# Sequence variants of a minibinder and their predicted effects

The target is a molybdopterin guanine dinucleotide synthesis protein from Paracoccaceae.

Target sequence: MSAPDTVIMADWSARSGHSPARPTADAIWIAVARRDETTVTAYFRSRTGAEAALADLLDEECRAGRRVLLGVDFAFGYPAGFAGALTGTASARAVWAWLAARLEDGPDNRNSRFELADAINAALPGGGPFWGCPAARAARLGSLSATRPEGTVFAPHRRVERMLRERGGPGQAVKSVWQLYGAGAVGSQVLVGLPMLHRLAGRFGAALSVWPFEPVEAPVTLAEIYPAMIGPEVAGALAARPGQILDEVQMRLMAEAVLAAEEEGELDALLAAPCVPELAEEAWILGAVAPGRLRTLAGLSRTCR

Starting binder: MDSPSESTLSIFIRWALEEAKRSPGPVYVLWSEDRDEARRVAARFPEVEVLSVRPVPSPSGKVAYVDFMRRKKR

A model of the two together, with the target as the first chain:
Amino acid sequence: MSAPDTVIMADWSARSGHSPARPTADAIWIAVARRDETTVTAYFRSRTGAEAALADLLDEECRAGRRVLLGVDFAFGYPAGFAGALTGTASARAVWAWLAARLEDGPDNRNSRFELADAINAALPGGGPFWGCPAARAARLGSLSATRPEGTVFAPHRRVERMLRERGGPGQAVKSVWQLYGAGAVGSQVLVGLPMLHRLAGRFGAALSVWPFEPVEAPVTLAEIYPAMIGPEVAGALAARPGQILDEVQMRLMAEAVLAAEEEGELDALLAAPCVPELAEEAWILGAVAPGRLRTLAGLSRTCR
Amino acid sequence: MDSPSESTLSIFIRWALEEAKRSPGPVYVLWSEDRDEARRVAARFPEVEVLSVRPVPSPSGKVAYVDFMRRKKR
Repeated sequence: MSAPDTVIMADWSARSGHSPARPTADAIWIAVARRDETTVTAYFRSRTGAEAALADLLDEECRAGRRVLLGVDFAFGYPAGFAGALTGTASARAVWAWLAARLEDGPDNRNSRFELADAINAALPGGGPFWGCPAARAARLGSLSATRPEGTVFAPHRRVERMLRERGGPGQAVKSVWQLYGAGAVGSQVLVGLPMLHRLAGRFGAALSVWPFEPVEAPVTLAEIYPAMIGPEVAGALAARPGQILDEVQMRLMAEAVLAAEEEGELDALLAAPCVPELAEEAWILGAVAPGRLRTLAGLSRTCR
Repeated sequence: MDSPSESTLSIFIRWALEEAKRSPGPVYVLWSEDRDEARRVAARFPEVEVLSVRPVPSPSGKVAYVDFMRRKKR
């Protein structure tokens, strides 16, 4: 892979309304890093606005003949077995298309993620794996409980997540994609985020490849990131300058770290992934095989010094 | 070569203005270390009024600027 000229990092949000006008954590943040330029970050109140901005950023990179890596902070796939059961095709991108065709998600951030998860659970033989919703909604949804169901045939974690949990250290507390509501839940971002990835992939066609599913030879590389893997470096940056917003620092540090990878000879290590069949359904996380190298790159950022 | 490029700041400002159309309210806060570039880009949008700029220290060792921007009243 030729090194990216531009690195864009995006956090995502499943909020059912616009995030506050005053920038805050737990909302959409986008960072753009290029060599010899100041890293720029922006806060978005809506998924519609953020998606449109990402599309325009990628259009401009392609028009200028630049290579770009877009990292996005949510799971690109589900544990193996789910894609085939849902779509008939054991492919993460089949799930993206399936969700994109069915999720309602408007410009006001109202969305149908709980109703869609309920419908998925009802359609799967033996019951589905999703759980978590507000109690009043759980009482009205026949197949989506507030608590984890017993006996689901789907693993709670992807292979990459099991590796992170067993290895220990930064990122070890990675949560299950099946949990949609409650403390630390991350499954809702996946349900609202994968349709966006599907639309971007469709818009850019052959100009976009998704790591690790496809060879990274296109002008745009789309990859999953997990900023908790550089948690100590983020915490250091936050402590050094009070008043910063966690999600902004995460996106900025990730973008600067990945941009530096070629000059530090680390790009191939970040792009390493196991050659196993379940990755076609589950995806992988950028830098997960080499977490120490990712942390070293993050530590070189001016944000950390 | 016939089409002018659009900067990252210009794209962000344009979409901040689109979001502002749907909400009465506060100025989009732009965190940038390049105040002059941010002001030049904002000047290309007649709907934009830059209300204030506050220099702050940044981790890169440069001075960062926090801009408050809003649509002009009409």

Binding was never measured; every structure and effect described here is a computed prediction.

## Variant 1

Our calculations indicate that S5->N/I11->Y/W15->Y is roughly neutral toward complex formation. Binder N5 gains hydrogen bonds to target R34 and T38, and binder Y11 takes over the hydrogen bond from W15 to target D56. The binder shifts, however, and its R14 loses a salt bridge to target D56. Gains and losses appear to cancel, and the starting design is kept.

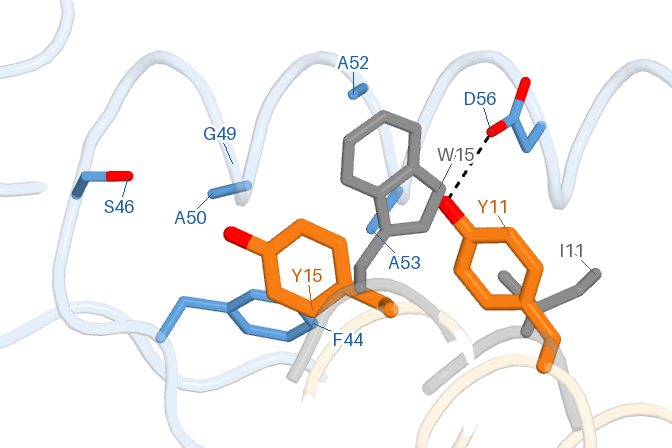
W15->Y and I11->Y near target F44, A53 and D56, with old side chains gray, new ones orange and target residues blue. Dashes in these pictures mark polar contacts in a single prediction; the text follows the consensus of the predictions, so the two can differ.

## Variant 2

The predicted affinity of T8->Y/W15->L/V29->Q/P57->Q sinks below that of the starting design. Binder T8 fits against target V32, V40 and L57 while hydrogen-bonding to R34. Tyrosine may be too bulky there, although the variant yields no reliable complex to inspect.

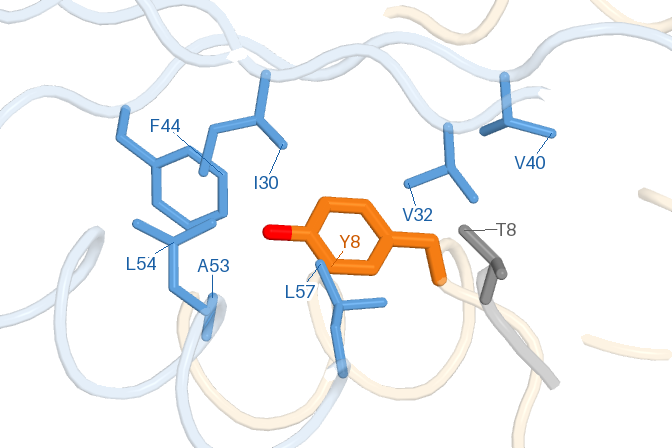
T8->Y, overlaid on the earlier pose, near target V32, V40 and L57.

## Variant 3

The E6->D/L9->S/F12->I/K62->I variant is expected to bind worse. On the binder's first helix, L9 touches target V40, and F12 covers a hydrophobic patch including target I30, V32, F44 and L57. Smaller side chains probably bury less of this surface, but their placement is uncertain.

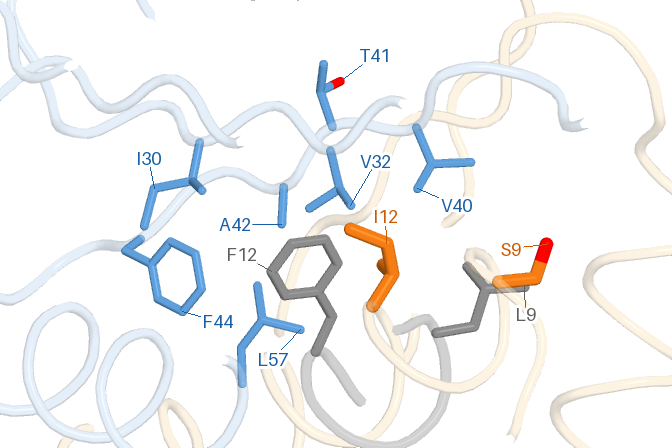
F12->I and L9->S near target I30, V40 and F44.

## Variant 4

Calculations indicate that T8->S/F12->A/P26->G/A42->L strongly disfavors complex formation. Binder positions 8 and 12 lose a methyl group and a ring, respectively, where both faced target V32, V40 and L57. No dependable arrangement emerges, plausibly because this patch is left underfilled.

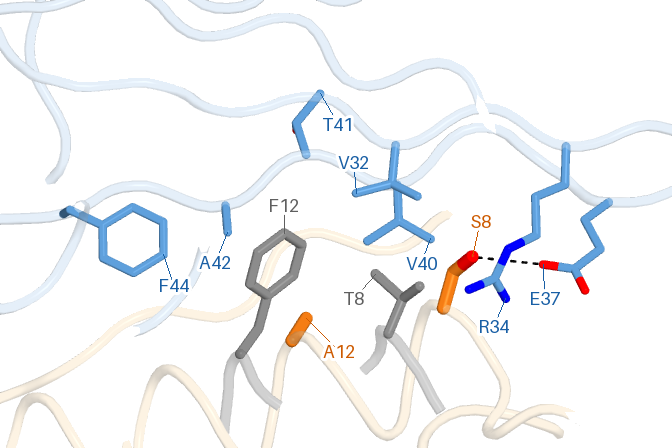
T8->S and F12->A near target V32, R34 and V40.

## Variant 5

The computed affinity of T8->W/P26->M/L30->S/S58->Q falls below that of the starting design. Of the binder residues replaced, only T8 makes substantial contact. The new geometry is unresolved, but tryptophan lacks the hydroxyl that bonds to target R34 and may crowd the site.

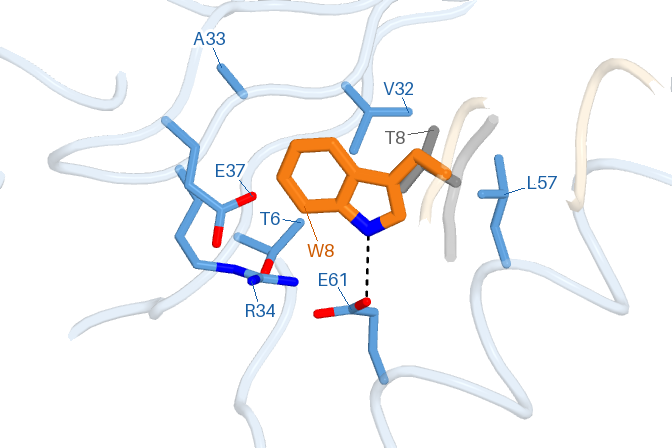
T8->W near target V32, R34 and L57.

## Variant 6

With E19->L/S58->Y/S60->Y, predicted binding is far worse. Binder E19 hydrogen-bonds to target S46 and the backbone of R45 and S46, which a leucine side chain cannot do. The two loop tyrosines may also contribute, as the binder cannot be placed reliably.

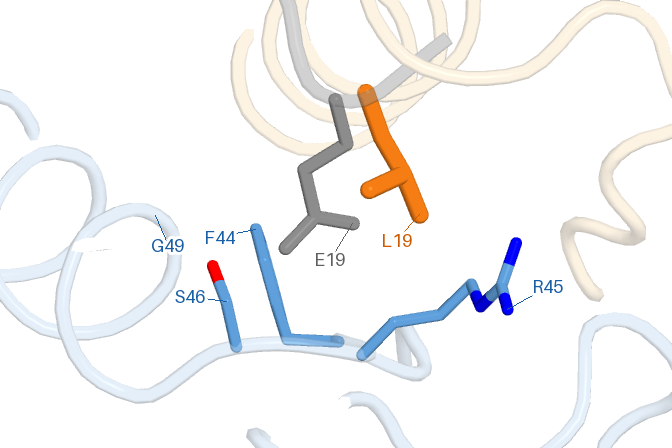
E19->L, overlaid on the earlier pose, near target R45 and S46.

## Variant 7

Our calculations indicate that I11->F/W15->R/E19->Q disfavors complex formation. The binder loses the W15 ring that lies on target A52 and A53, along with the negative charge beside target R45. Either loss could matter, but the new contacts are unknown.

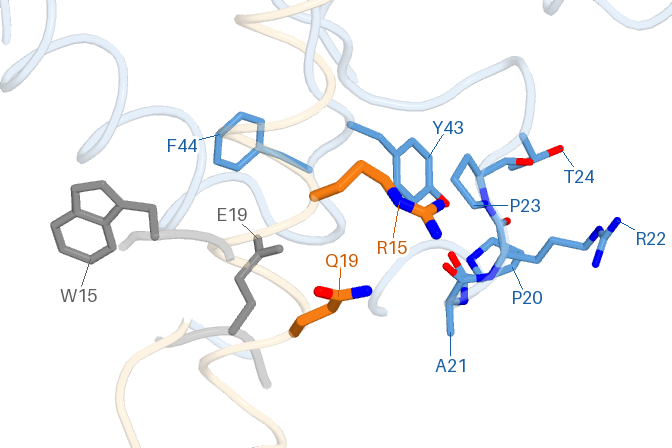
W15->R and E19->Q, overlaid on the earlier pose, with target P23, Y43 and F44.

## Variant 8

The predicted affinity of S7->I/P59->A/S60->D rises above that of the starting design. Binder I7 rests against target E60, where serine had no steady contact, and binder D60 turns simple packing with target R302 into a salt bridge. Binder P4 also engages target R34 and E37. These gains seem to outweigh reduced packing at binder position 59, and this becomes the best design so far.

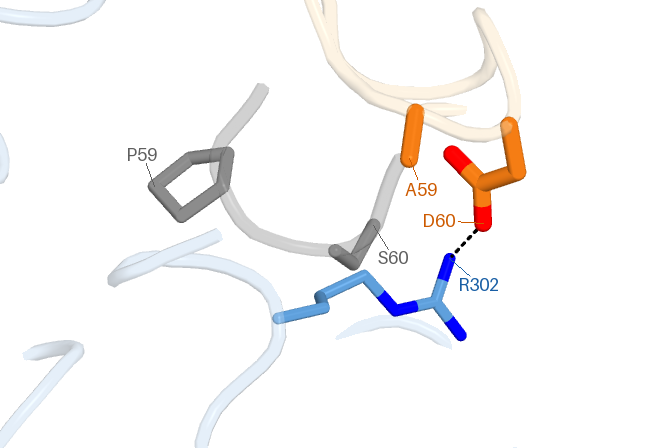
P59->A and S60->D near target R302, with the old binder overlaid on the new pose.

## Variant 9

The F12->Y/E19->I/V56->W/K62->D variant is expected to bind far worse than variant 8. Its orientation is uncertain, but binder Y12 would bring a hydroxyl into the hydrophobic patch, and binder I19 cannot reproduce glutamate's hydrogen bonds to target R45 and S46.

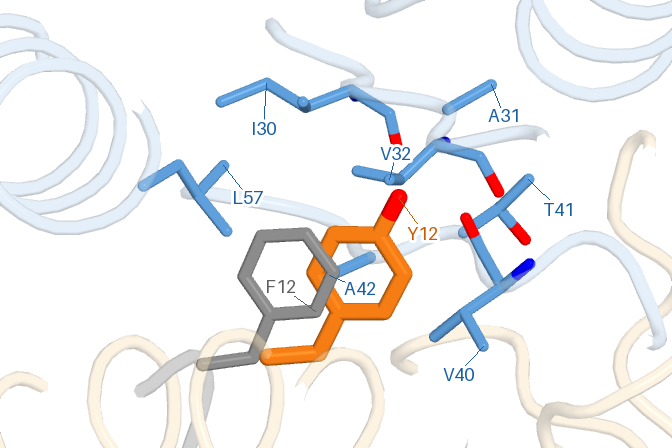
F12->Y, overlaid on the earlier pose, near target I30, V32 and L57.

## Variant 10

Calculations indicate that P26->G/S52->A/A59->P/D60->S strongly favors complex formation. Binder positions 59 and 60 revert, giving up their salt bridge to target R302, while binder G26 only grazes the target and A52 has no steady contact. These local contacts do not explain the gain.

Elsewhere, binder S5, E19 and Y28 gain contacts with target T38, S46 and R45, respectively. A flexible loop glycine might help the binder settle, but no mutation is isolated. This variant is carried forward.

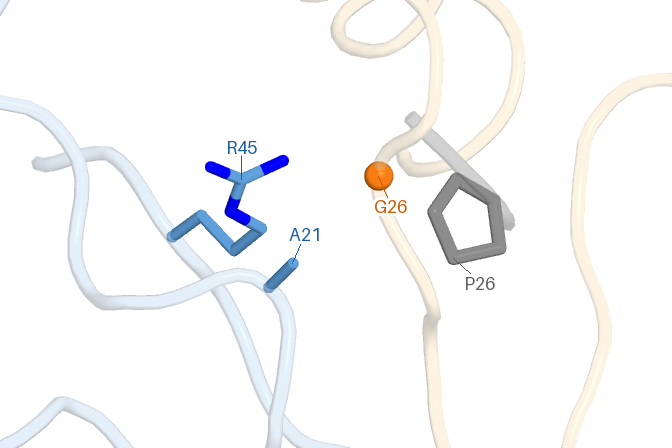
P26->G near target A21 and R45.

## Variant 11

The modelled affinity of P4->Y/F12->H/S23->H/S32->T drops far below that of variant 10. No trustworthy complex results. Polar histidine probably suits the hydrophobic patch poorly, and the binder also replaces S23, which hydrogen-bonds to target H18 and R45.

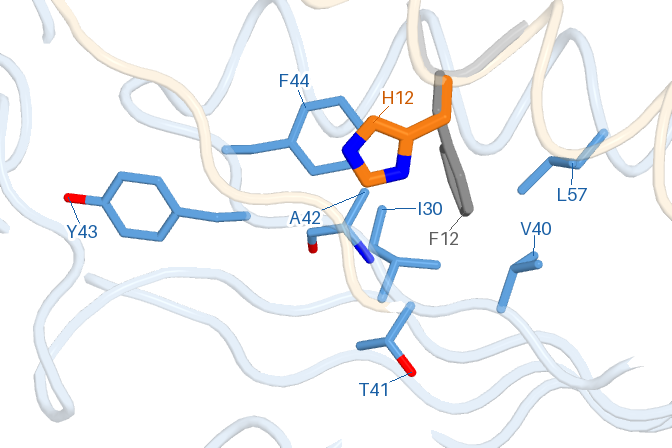
F12->H, overlaid on the earlier pose, near target I30, F44 and L57.

## Variant 12

With T8->S/E33->P/A42->L, predicted binding is far worse. Binder S8 keeps the hydrogen bond to target R34 but loses threonine's hydrophobic packing, suggesting that the methyl group matters. Binder P33 still touches target T38 but loses glutamate's hydrogen bonds to T39 and salt bridge to R302; proline has neither a backbone NH nor a charge. The backbone bond between binder V29 and target Y43 also disappears.

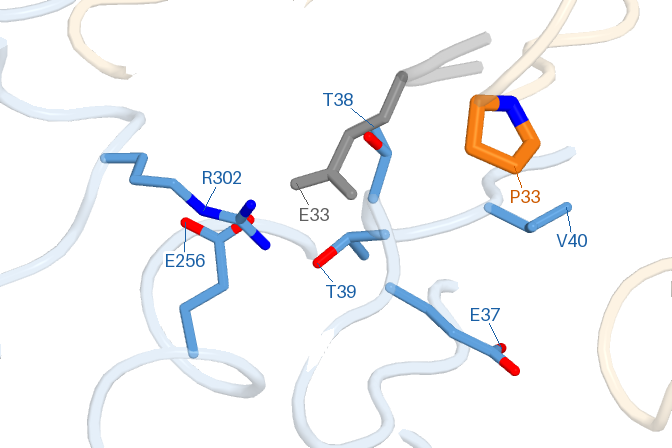
E33->P near target T38, T39 and R302.

## Variant 13

Our calculations indicate that I11->N/R14->H/W31->L/S32->Q strongly disfavors complex formation. The mutations replace three engaged binder residues: I11 against target A53 and L57, R14 paired with target D56, and W31 across target T39, E248 and R252. The replacements probably cannot sustain these contacts, though their positions are unresolved.

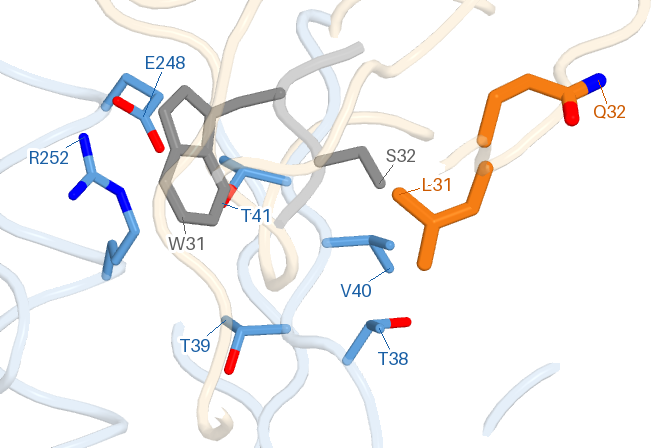
W31->L and S32->Q, overlaid on the earlier pose, near target T39, E248 and R252.

## Variant 14

The computed affinity of P4->R/F12->Y/L30->F/Y65->W sinks far below that of the best design so far. On the binder's third strand, Y65 hydrogen-bonds to target E248 and the I245 backbone. Tryptophan removes that hydroxyl, while binder Y12 adds one in nonpolar surroundings. Both are plausible causes, with no reliable structure to distinguish them.

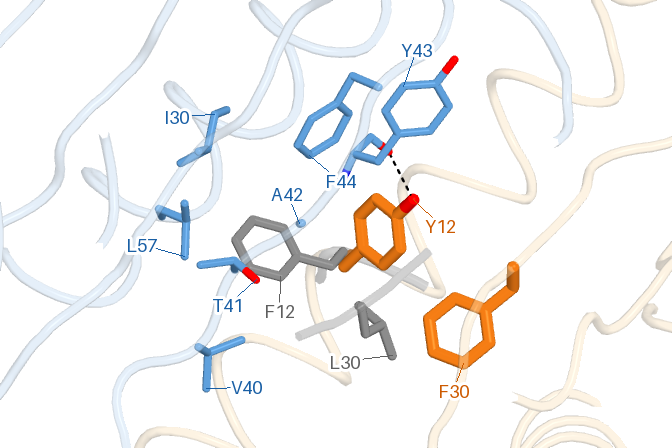
F12->Y and L30->F near target T41, A42 and F44.

## Variant 15

The I11->F/S23->D/D36->E variant is expected to bind far worse. Binder F11 keeps isoleucine's partners, and binder D23 exchanges hydrogen bonds to target H18 and R45 for a salt bridge to R45. Farther away, binder S5 loses its bonds to target E37 and T38. These changes only partly explain so large a drop.

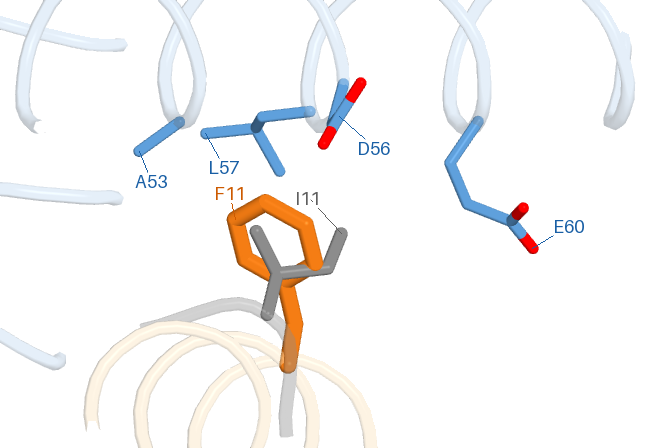
I11->F near target A53, D56 and L57.

## Variant 16

Calculations indicate that T8->S/I11->F/R22->E/Y65->N strongly disfavors complex formation. The binder again loses the T8 methyl group and reverses a charge beside target P107. Its placement is doubtful, but N65 is probably too short to match tyrosine's contacts with target Q244, I245 and E248.

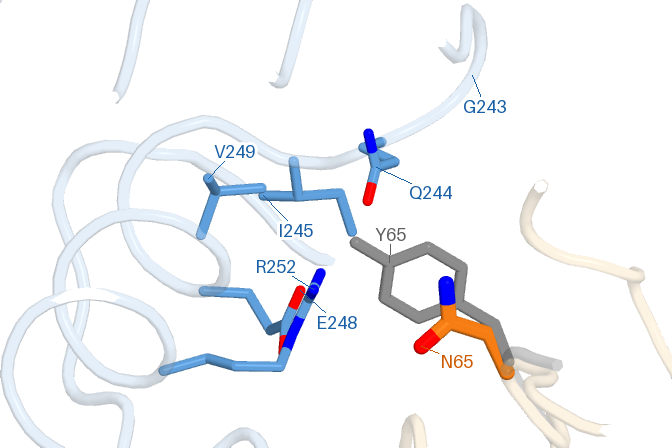
Y65->N, overlaid on the earlier pose, near target Q244, I245 and E248.

## Variant 17

The predicted affinity of S3->R/L9->I/R14->G/R22->H falls far below that of the best design so far. Glycine at binder position 14 cannot form arginine's salt bridge to target D56 and may destabilize the helix. No convincing complex is available to test this explanation.

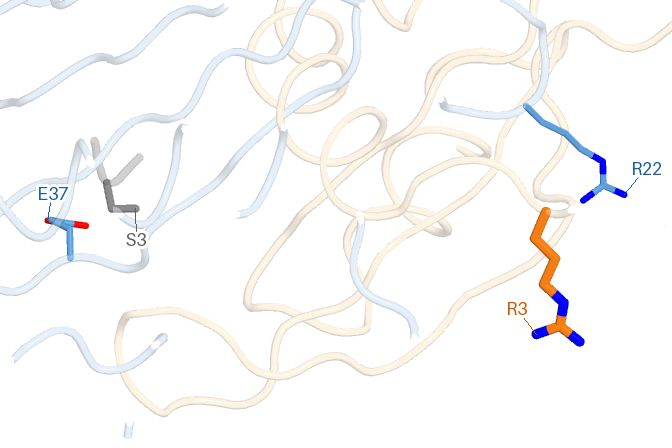
S3->R, overlaid on the earlier pose, with target R22 and E37.

## What the target wants from a binder

Variant 10 is the best overall, with far better predicted binding than the start. Its net mutations are S7->I/P26->G/S52->A.

Final binder: MDSPSEITLSIFIRWALEEAKRSPGGVYVLWSEDRDEARRVAARFPEVEVLAVRPVPSPSGKVAYVDFMRRKKR

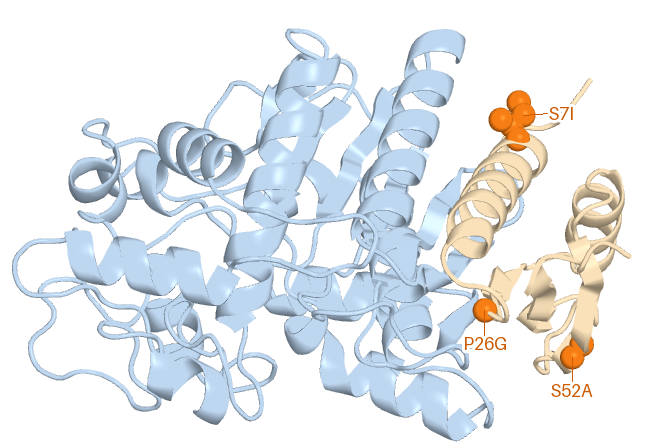
The final complex, with the target pale blue, the binder pale orange and side chains that differ from the start as orange spheres.

The predictions favor a binder helix that sets F12 and the small, hydroxyl-bearing T8 against target V32, V40 and L57, flanked by binder I7, L9 and I11. Polar contacts surround this core: binder R14 and W15 engage target D56, while binder E19 and S23 meet the target loop around R45 and S46.

Beyond the helix, they favor backbone pairing of binder V29, W31 and E33 with target Y43, T41 and T39, plus the binder's aromatic W31 and Y65 near target E248.

They disfavor variants that resize binder position 8, replace F12, remove the charge at 14 or 19, or put proline at 33. An added salt bridge alone does not ensure better predicted binding. Because every variant combines mutations, each single-position preference remains an inference.